Minibinder variants against ribose 5-phosphate isomerase B

The target was ribose 5-phosphate isomerase B from Chloroflexota.

Target sequence: MIVAIGNDPPGFEHKLHLVEMLKAKGFEIVDLGCHSTEPADYPDYAKLVGDGVASGQYDRGILICGTGQGMNIAANKINKVRAALCFDVLPAIMSRDHNDSNVLCMGAWTITKEHAERVSLSWLGGRFSGGVHSKRLDKITSLENEN

Starting binder: DDDYLRPFRDRTPEEREELLAKRKRYLELQEKTMSENIRDVYKKNFGDNPEMIAVAERRVAVAKADAKRDEKAFRENPEEFDDMDVDKNIEILQ

Predicted complex (target, then binder):
Amino acid sequence: MIVAIGNDPPGFEHKLHLVEMLKAKGFEIVDLGCHSTEPADYPDYAKLVGDGVASGQYDRGILICGTGQGMNIAANKINKVRAALCFDVLPAIMSRDHNDSNVLCMGAWTITKEHAERVSLSWLGGRFSGGVHSKRLDKITSLENEN
Amino acid sequence: DDDYLRPFRDRTPEEREELLAKRKRYLELQEKTMSENIRDVYKKNFGDNPEMIAVAERRVAVAKADAKRDEKAFRENPEEFDDMDVDKNIEILQ
């Protein structure tokens, strides 16, 4: 499984922690930056991660900014991306199981590095349930086709 | 391990009670870790500001109430959670 991670300056330290931890757990990680705390614009990194997930270059994406809101909004503008903004484990599980999310968004100001680890592992371990959820996702895909 | 993939309705009464107990343990761990996360994040961002400590404690109270609501959902609508790997997520929270 190839996981791409992107961040803006507020998300930098959380990204470093997750990259180290996820590599230790055996994930193949692509760190797309940003790579410092100098000013950078979160939509640029949402695009790098989101385009790669949409094209199949990456199996999953993780995006971290201050609140996670900007990353989530930007990523969801990309067709085929289903970004979920999560602060806790159960919403992360359900976003995979029910919504087939392929990008996880988190806020560095709302979650500790340690809790981001828990949320990420739970999210990466989830599986899509199918069934009625597939029908609902088809309706979401239809919205993309008309916009 | 794929034991979590057996639907709740296909389990014996004894197996159902064991799964509900695991789900309750999961919710207790999730609430504890979320409460710790809230307090830690607020302290990091606002220090010992008494108004922000009070805000953090109100958020902790909400997390505790949510855990009670989720426990009721697990008991009353157990099949909605059939795809959740409770053992893996307990491990992650420990």

All structures and binding effects described here came from computation, not measurement.

Round 1 tried Y26K in the binder's first helix, where Tyr26 lay against target Val89 and hydrogen-bonded to the backbone of target Leu90. The variant was predicted to lose affinity, and the starting design remained the incumbent. No reliable bound arrangement emerged. A flexible, charged lysine was probably a poor substitute for an aromatic ring on this nonpolar patch.

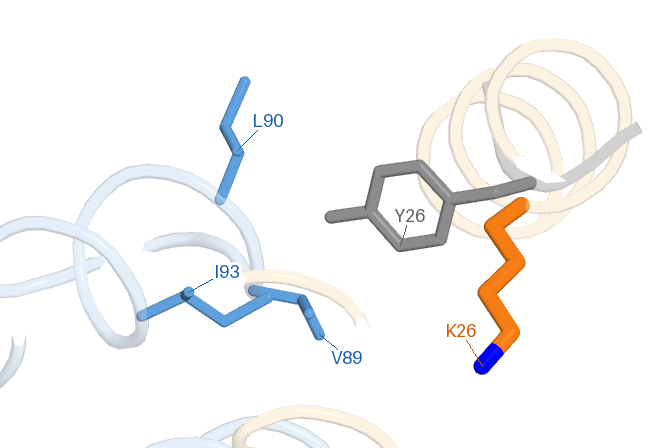
Y26K overlaid on the earlier pose near target Val89, Leu90 and Ile93, with the old side chain gray, the new one orange and target residues blue. In every panel, a dashed line is a polar contact in that particular model; some don't hold up in repeat predictions, and the text doesn't count them.

Round 2 tried N37Y in the same helix. Asn37 touched target Ile111 and His115 and hydrogen-bonded to the backbone of target Thr112. Relative to the incumbent, the edit was predicted to disfavor complex formation. The variant could not be placed with confidence, but tyrosine was likely too large for a site where a short amide reached the target's main chain.

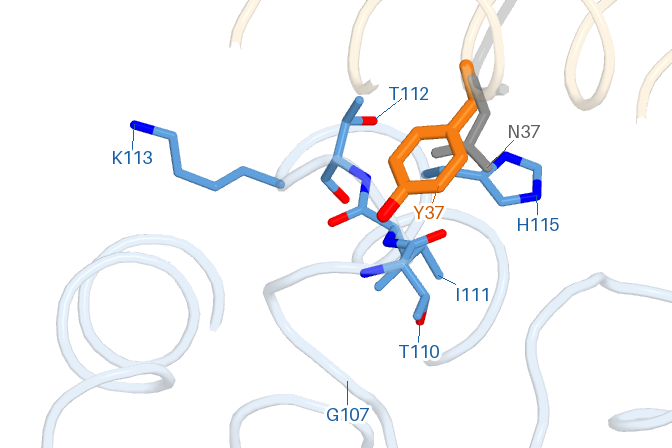
N37Y overlaid on the earlier pose, with target Thr110, Ile111, Thr112 and His115.

Round 3 tested N89E in the binder's third helix, where Asn89 rested on target Ile93 and hydrogen-bonded to target Ser122. The edit impaired predicted binding and left the pose uncertain. Glutamate is longer than asparagine and cannot donate a hydrogen bond when charged, so it may have fitted poorly between those residues.

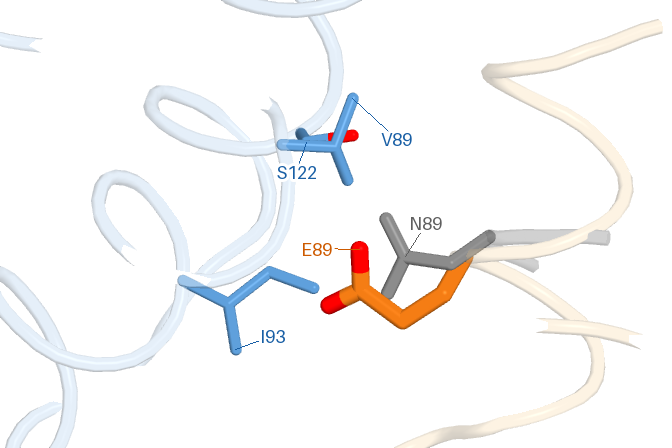
N89E overlaid on the earlier pose, with target Val89, Ile93 and Ser122.

Round 4 made I92H a turn further along, where Ile92 nestled against target Arg118, Leu121 and Ser122. The computed affinity trailed that of the incumbent. There was no dependable model of the new contacts, though a flat, polar ring plausibly filled this spot less well than a branched hydrocarbon.

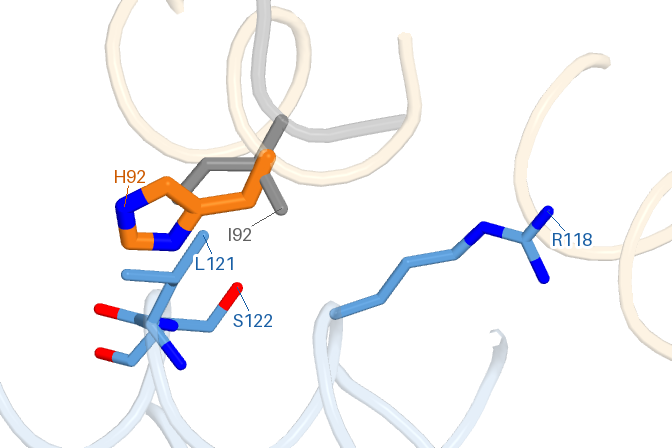
I92H overlaid on the earlier pose, with target Arg118, Leu121 and Ser122.

Round 5 returned to the first helix with V41H. Val41 sat against the target loop carrying Thr110, Ile111 and Thr112. The variant was predicted to lose affinity, and its position on the target was unresolved. Histidine may have been too bulky or too polar to lie so close to the loop.

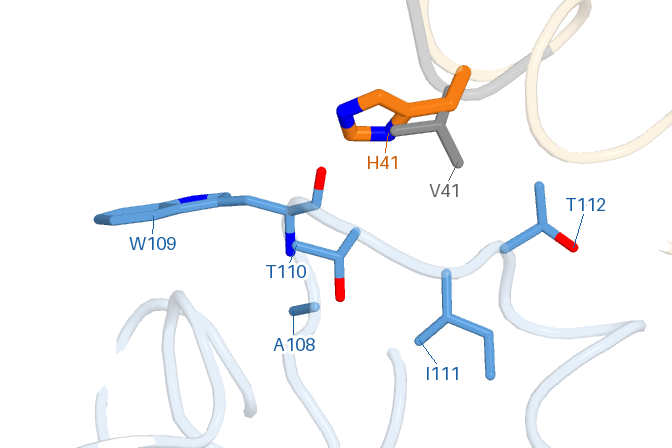
V41H overlaid on the earlier pose, with target Trp109, Thr110, Ile111 and Thr112.

Round 6 tried L93D in the third helix, where the binder's Leu93 only grazed target Val89 and Arg118. Against the incumbent, the edit seemed in the calculation to disfavor the complex. No trustworthy pose resulted, and the faint original contacts explained little. Aspartate might have weakened the helix or been costly to place beside a nonpolar surface.

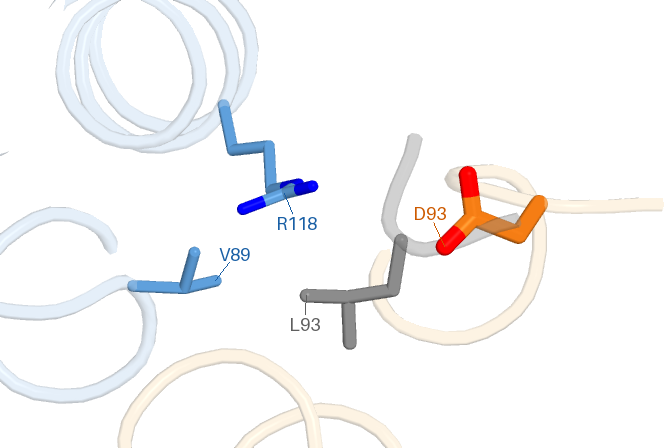
L93D overlaid on the earlier pose, with target Val89 and Arg118.

Round 7 tested I92V, shortening the binder side chain that met target Arg118, Leu121 and Ser122. The edit was worth noting because even this conservative change impaired predicted binding. The bound arrangement was again uncertain. Together with the histidine result, it suggested that the site needed the reach of isoleucine as well as its nonpolar character.

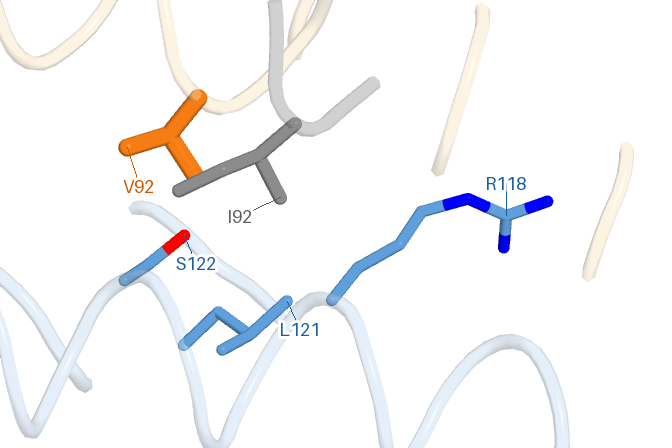
I92V with target Arg118, Leu121 and Ser122.

Round 8 made Q30M in the first helix. Gln30 touched target Asp88 and Leu90 and hydrogen-bonded to the latter's backbone. The predicted affinity exceeded that of the incumbent, and the edit was carried forward. Met30 lay against target Val89 and Leu90, while binder Leu93 settled onto target Val89 and Arg118. The binder lost the hydrogen bonds from Tyr26 and Asn89, along with the contact between Val41 and target Thr112. Added nonpolar packing may have outweighed those losses in this background, although the shifts elsewhere made the cause hard to locate.

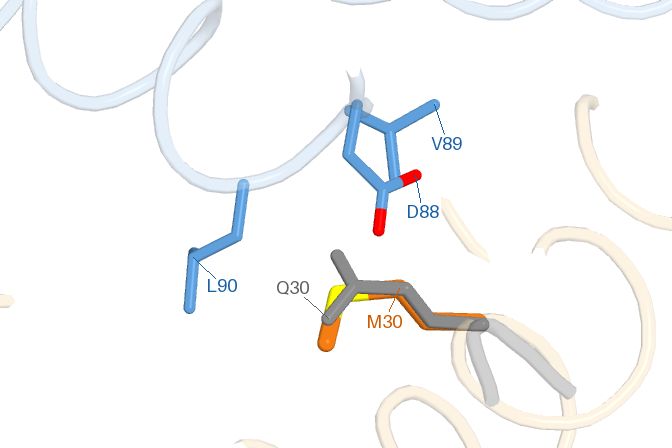
Q30M with target Asp88, Val89 and Leu90.

Round 9 tried D83N in the loop before the binder's third helix. Asp83 touched target Arg127 and Ser129 and hydrogen-bonded to the serine. The variant was predicted to gain affinity and became the incumbent. Asn83 stayed against target Arg127 and hydrogen-bonded to its backbone. Elsewhere, binder Phe74 came away from target Leu90, and the backbone of binder Glu80 lost a hydrogen bond to target His98. The likely advantage was that asparagine can donate a hydrogen bond to the main chain while keeping the length of aspartate.

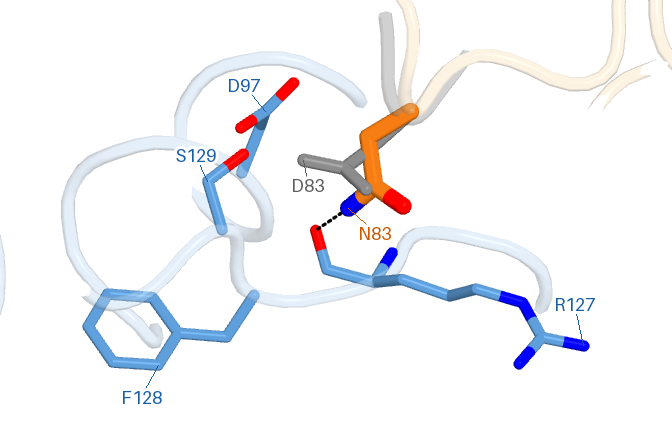
D83N with target Asp97, Arg127, Phe128 and Ser129.

Round 10 tested N83Q, lengthening the amide that bonded to the backbone of target Arg127. Relative to the incumbent, the edit was predicted to disfavor complex formation strongly, so Asn83 stayed. Gln83 lay against target Asp97 and Ser129 without the backbone bond, and a regained contact between binder Leu5 and target Arg127 did not compensate. The extra methylene probably carried the amide past its partner, which implied that neutrality alone was not enough here.

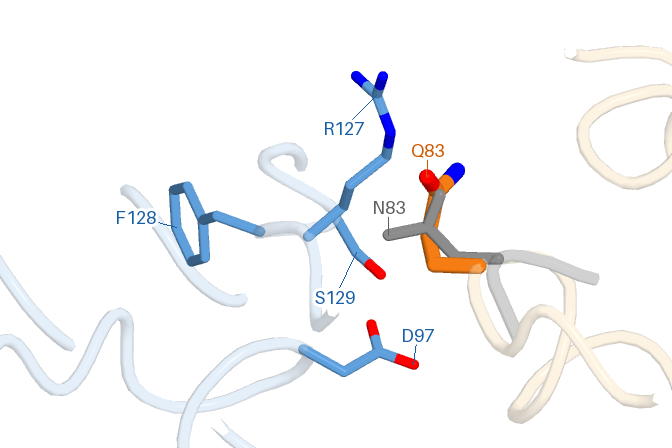
N83Q with target Asp97, Arg127, Phe128 and Ser129.

Round 11 made Y26F. In the incumbent, Tyr26 only brushed target Val89, Leu90 and Ile93. The edit deserved attention because it improved predicted binding, and it was kept. Phe26 packed against those same residues. Binder Met30, Phe74 and Ile92 picked up contacts with target Asp88, Leu90 and Ser122 respectively, while binder Leu93 loosened from target Val89 and Arg118. Removing a hydroxyl that no longer made its hydrogen bond probably let the ring sit closer to the nonpolar patch.

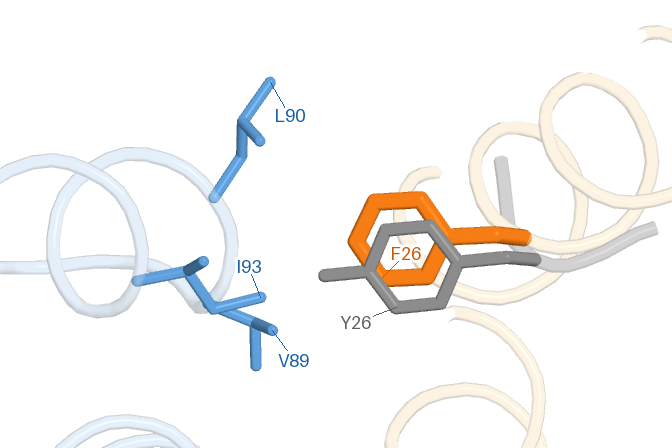
Y26F with target Val89, Leu90 and Ile93.

Round 12 tried L93E, at a point when binder Leu93 had only glancing contact with target Val89 and Arg118. The modelled affinity fell below that of the incumbent, and the edit was dropped. Glu93 was just as marginal and formed no salt bridge with the arginine, while binder Phe26 lost contact with target Leu90. Both acidic replacements had now fared worse than leucine, perhaps through an indirect effect on how the binder was seated.

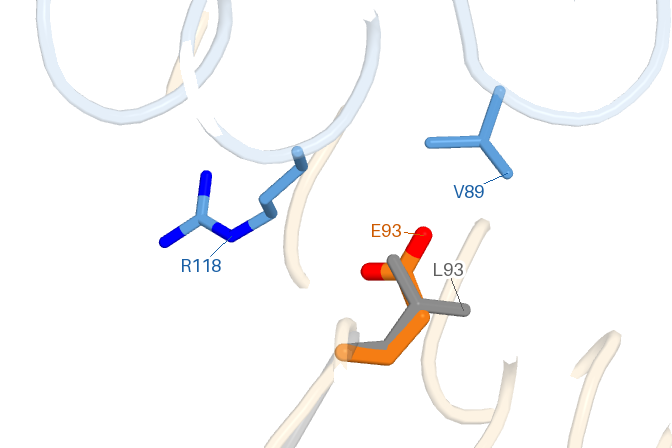
L93E with target Val89 and Arg118.

Round 13 tested E36D in the first helix, where Glu36 scarcely reached target Arg118. The variant was predicted to keep about the same affinity, and the incumbent stood. Asp36 had no consistent contact with the target, suggesting that the longer acid had contributed little.

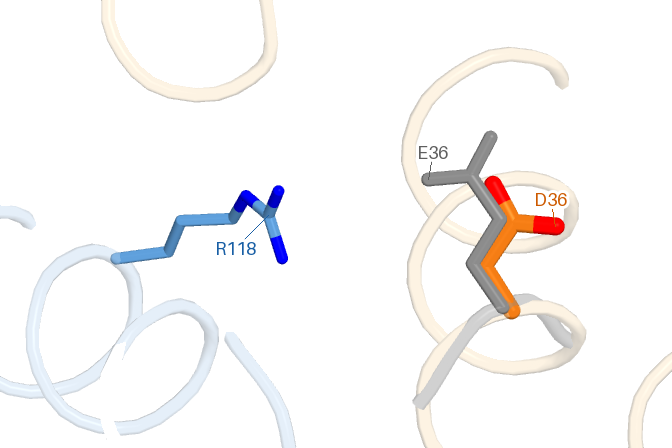
E36D with target Arg118.

Round 14 made F74M in the binder's second helix, where Phe74 leaned on target Leu90. Relative to the incumbent, the edit seemed to leave predicted complex formation unaffected, and it was not adopted. Met74 touched the same leucine. A sizeable nonpolar side chain apparently sufficed here, with or without a ring.

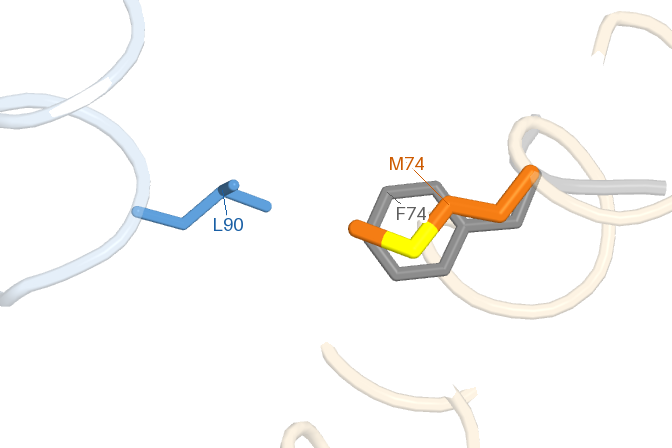
F74M with target Leu90.

Round 15 tried N89G. In the incumbent, Asn89 rested on target Ile93 and was once more hydrogen-bonded to target Ser122. The edit stood out because it severely impaired predicted binding, and it was discarded. Gly89 made no lasting contact with the target. Losing the side chain's packing and hydrogen bond was the likely cause, and glycine may also have loosened the third helix.

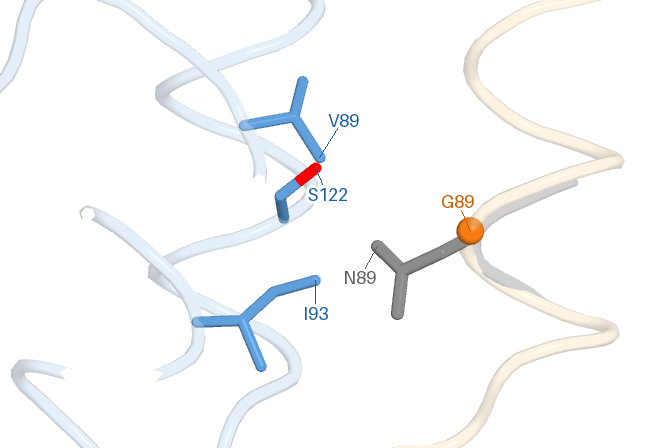
N89G with target Val89, Ile93 and Ser122.

Round 16 tested D70F in the second helix, where Asp70 lay against target Leu90. The computed affinity trailed that of the incumbent, so Asp70 was retained. Phe70 touched the same leucine and gained no other partner. The contacts did not explain the loss, but a nonpolar neighbor was evidently no guarantee that a large nonpolar residue would help.

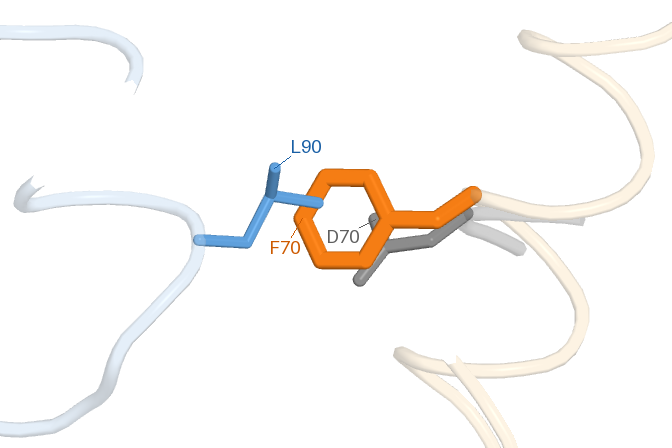
D70F with target Leu90.

Round 17 made M30Q, restoring the starting residue where Met30 touched target Asp88, Val89 and Leu90. The variant was predicted to roughly match the incumbent's affinity, and Met30 stayed. Gln30 lay against target Asp88 and hydrogen-bonded to the backbone at target Val89 and Leu90. With Phe26 and Asn83 in the binder, these bonds seemed to be worth about as much as methionine's packing, so the advantage in round 8 probably depended on the surrounding sequence.

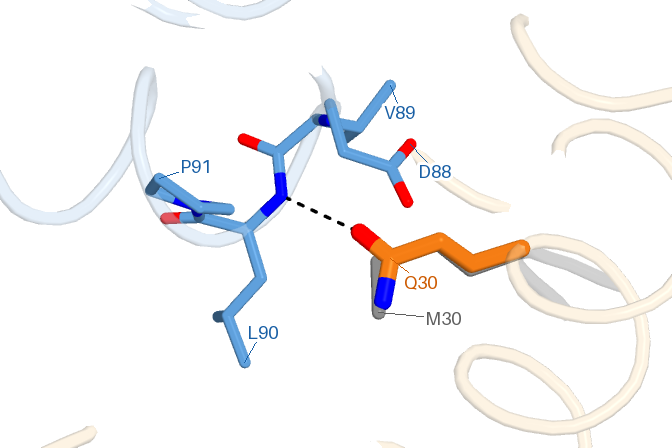
M30Q with target Asp88, Val89, Leu90 and Pro91.

Round 18 tried Y4R in the binder's N-terminal loop, where Tyr4 lightly brushed target Arg127. Relative to the incumbent, the edit left modelled complex formation essentially unchanged and was not kept. Arg4 found no regular partner on the target, although binder Asn83 gained a hydrogen bond to the backbone of target Phe128. Position 4 was probably too peripheral to matter much.

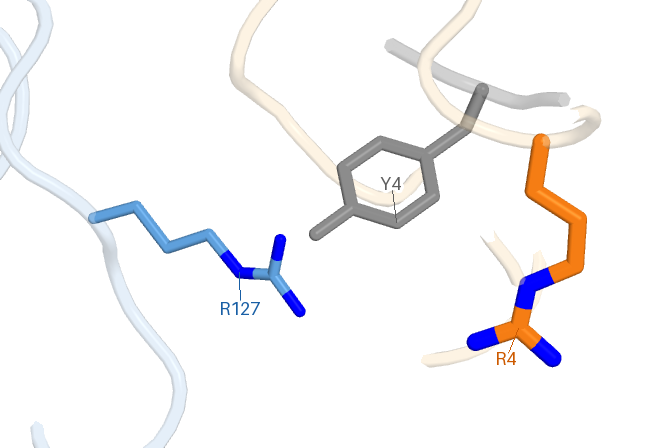
Y4R with target Arg127.

The best design overall was the incumbent from round 11, Y26F/Q30M/D83N. It was predicted to bind far better than the starting design, and its interface was modelled with confidence.

Final binder: DDDYLRPFRDRTPEEREELLAKRKRFLELMEKTMSENIRDVYKKNFGDNPEMIAVAERRVAVAKADAKRDEKAFRENPEEFDNMDVDKNIEILQ

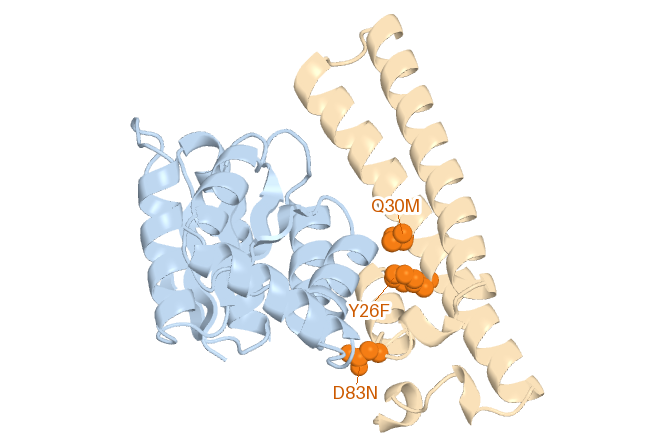
The whole final complex, with the target pale blue, the binder pale orange and the side chains changed by Y26F/Q30M/D83N as orange spheres.

Taken together, the predictions favored a binder that covered the target's nonpolar patch at Val89, Leu90 and Ile93. On the binder, position 26 did best with phenylalanine, ahead of tyrosine, which in turn beat lysine. Position 30 accepted methionine for packing or, in the final background, glutamine for backbone hydrogen bonds, and position 74 accepted phenylalanine or methionine. Isoleucine was preferred at binder position 92, against target Arg118, Leu121 and Ser122, and valine at position 41, against target Thr110 and Ile111.

The predictions also favored short, neutral amides at the polar sites. Binder Asn37 bonded to target Thr112, Asn83 to the backbone of target Arg127, and Asn89 to target Ser122. The largest predicted losses came from lengthening Asn83 and from removing the side chain of Asn89. Other binder choices to avoid were acids at 89 and 93, tyrosine at 37, histidine at 41 or 92, valine at 92 and phenylalanine at 70. Positions 4 and 36, at the edge of the interface, tolerated the edits tried but offered no predicted gain.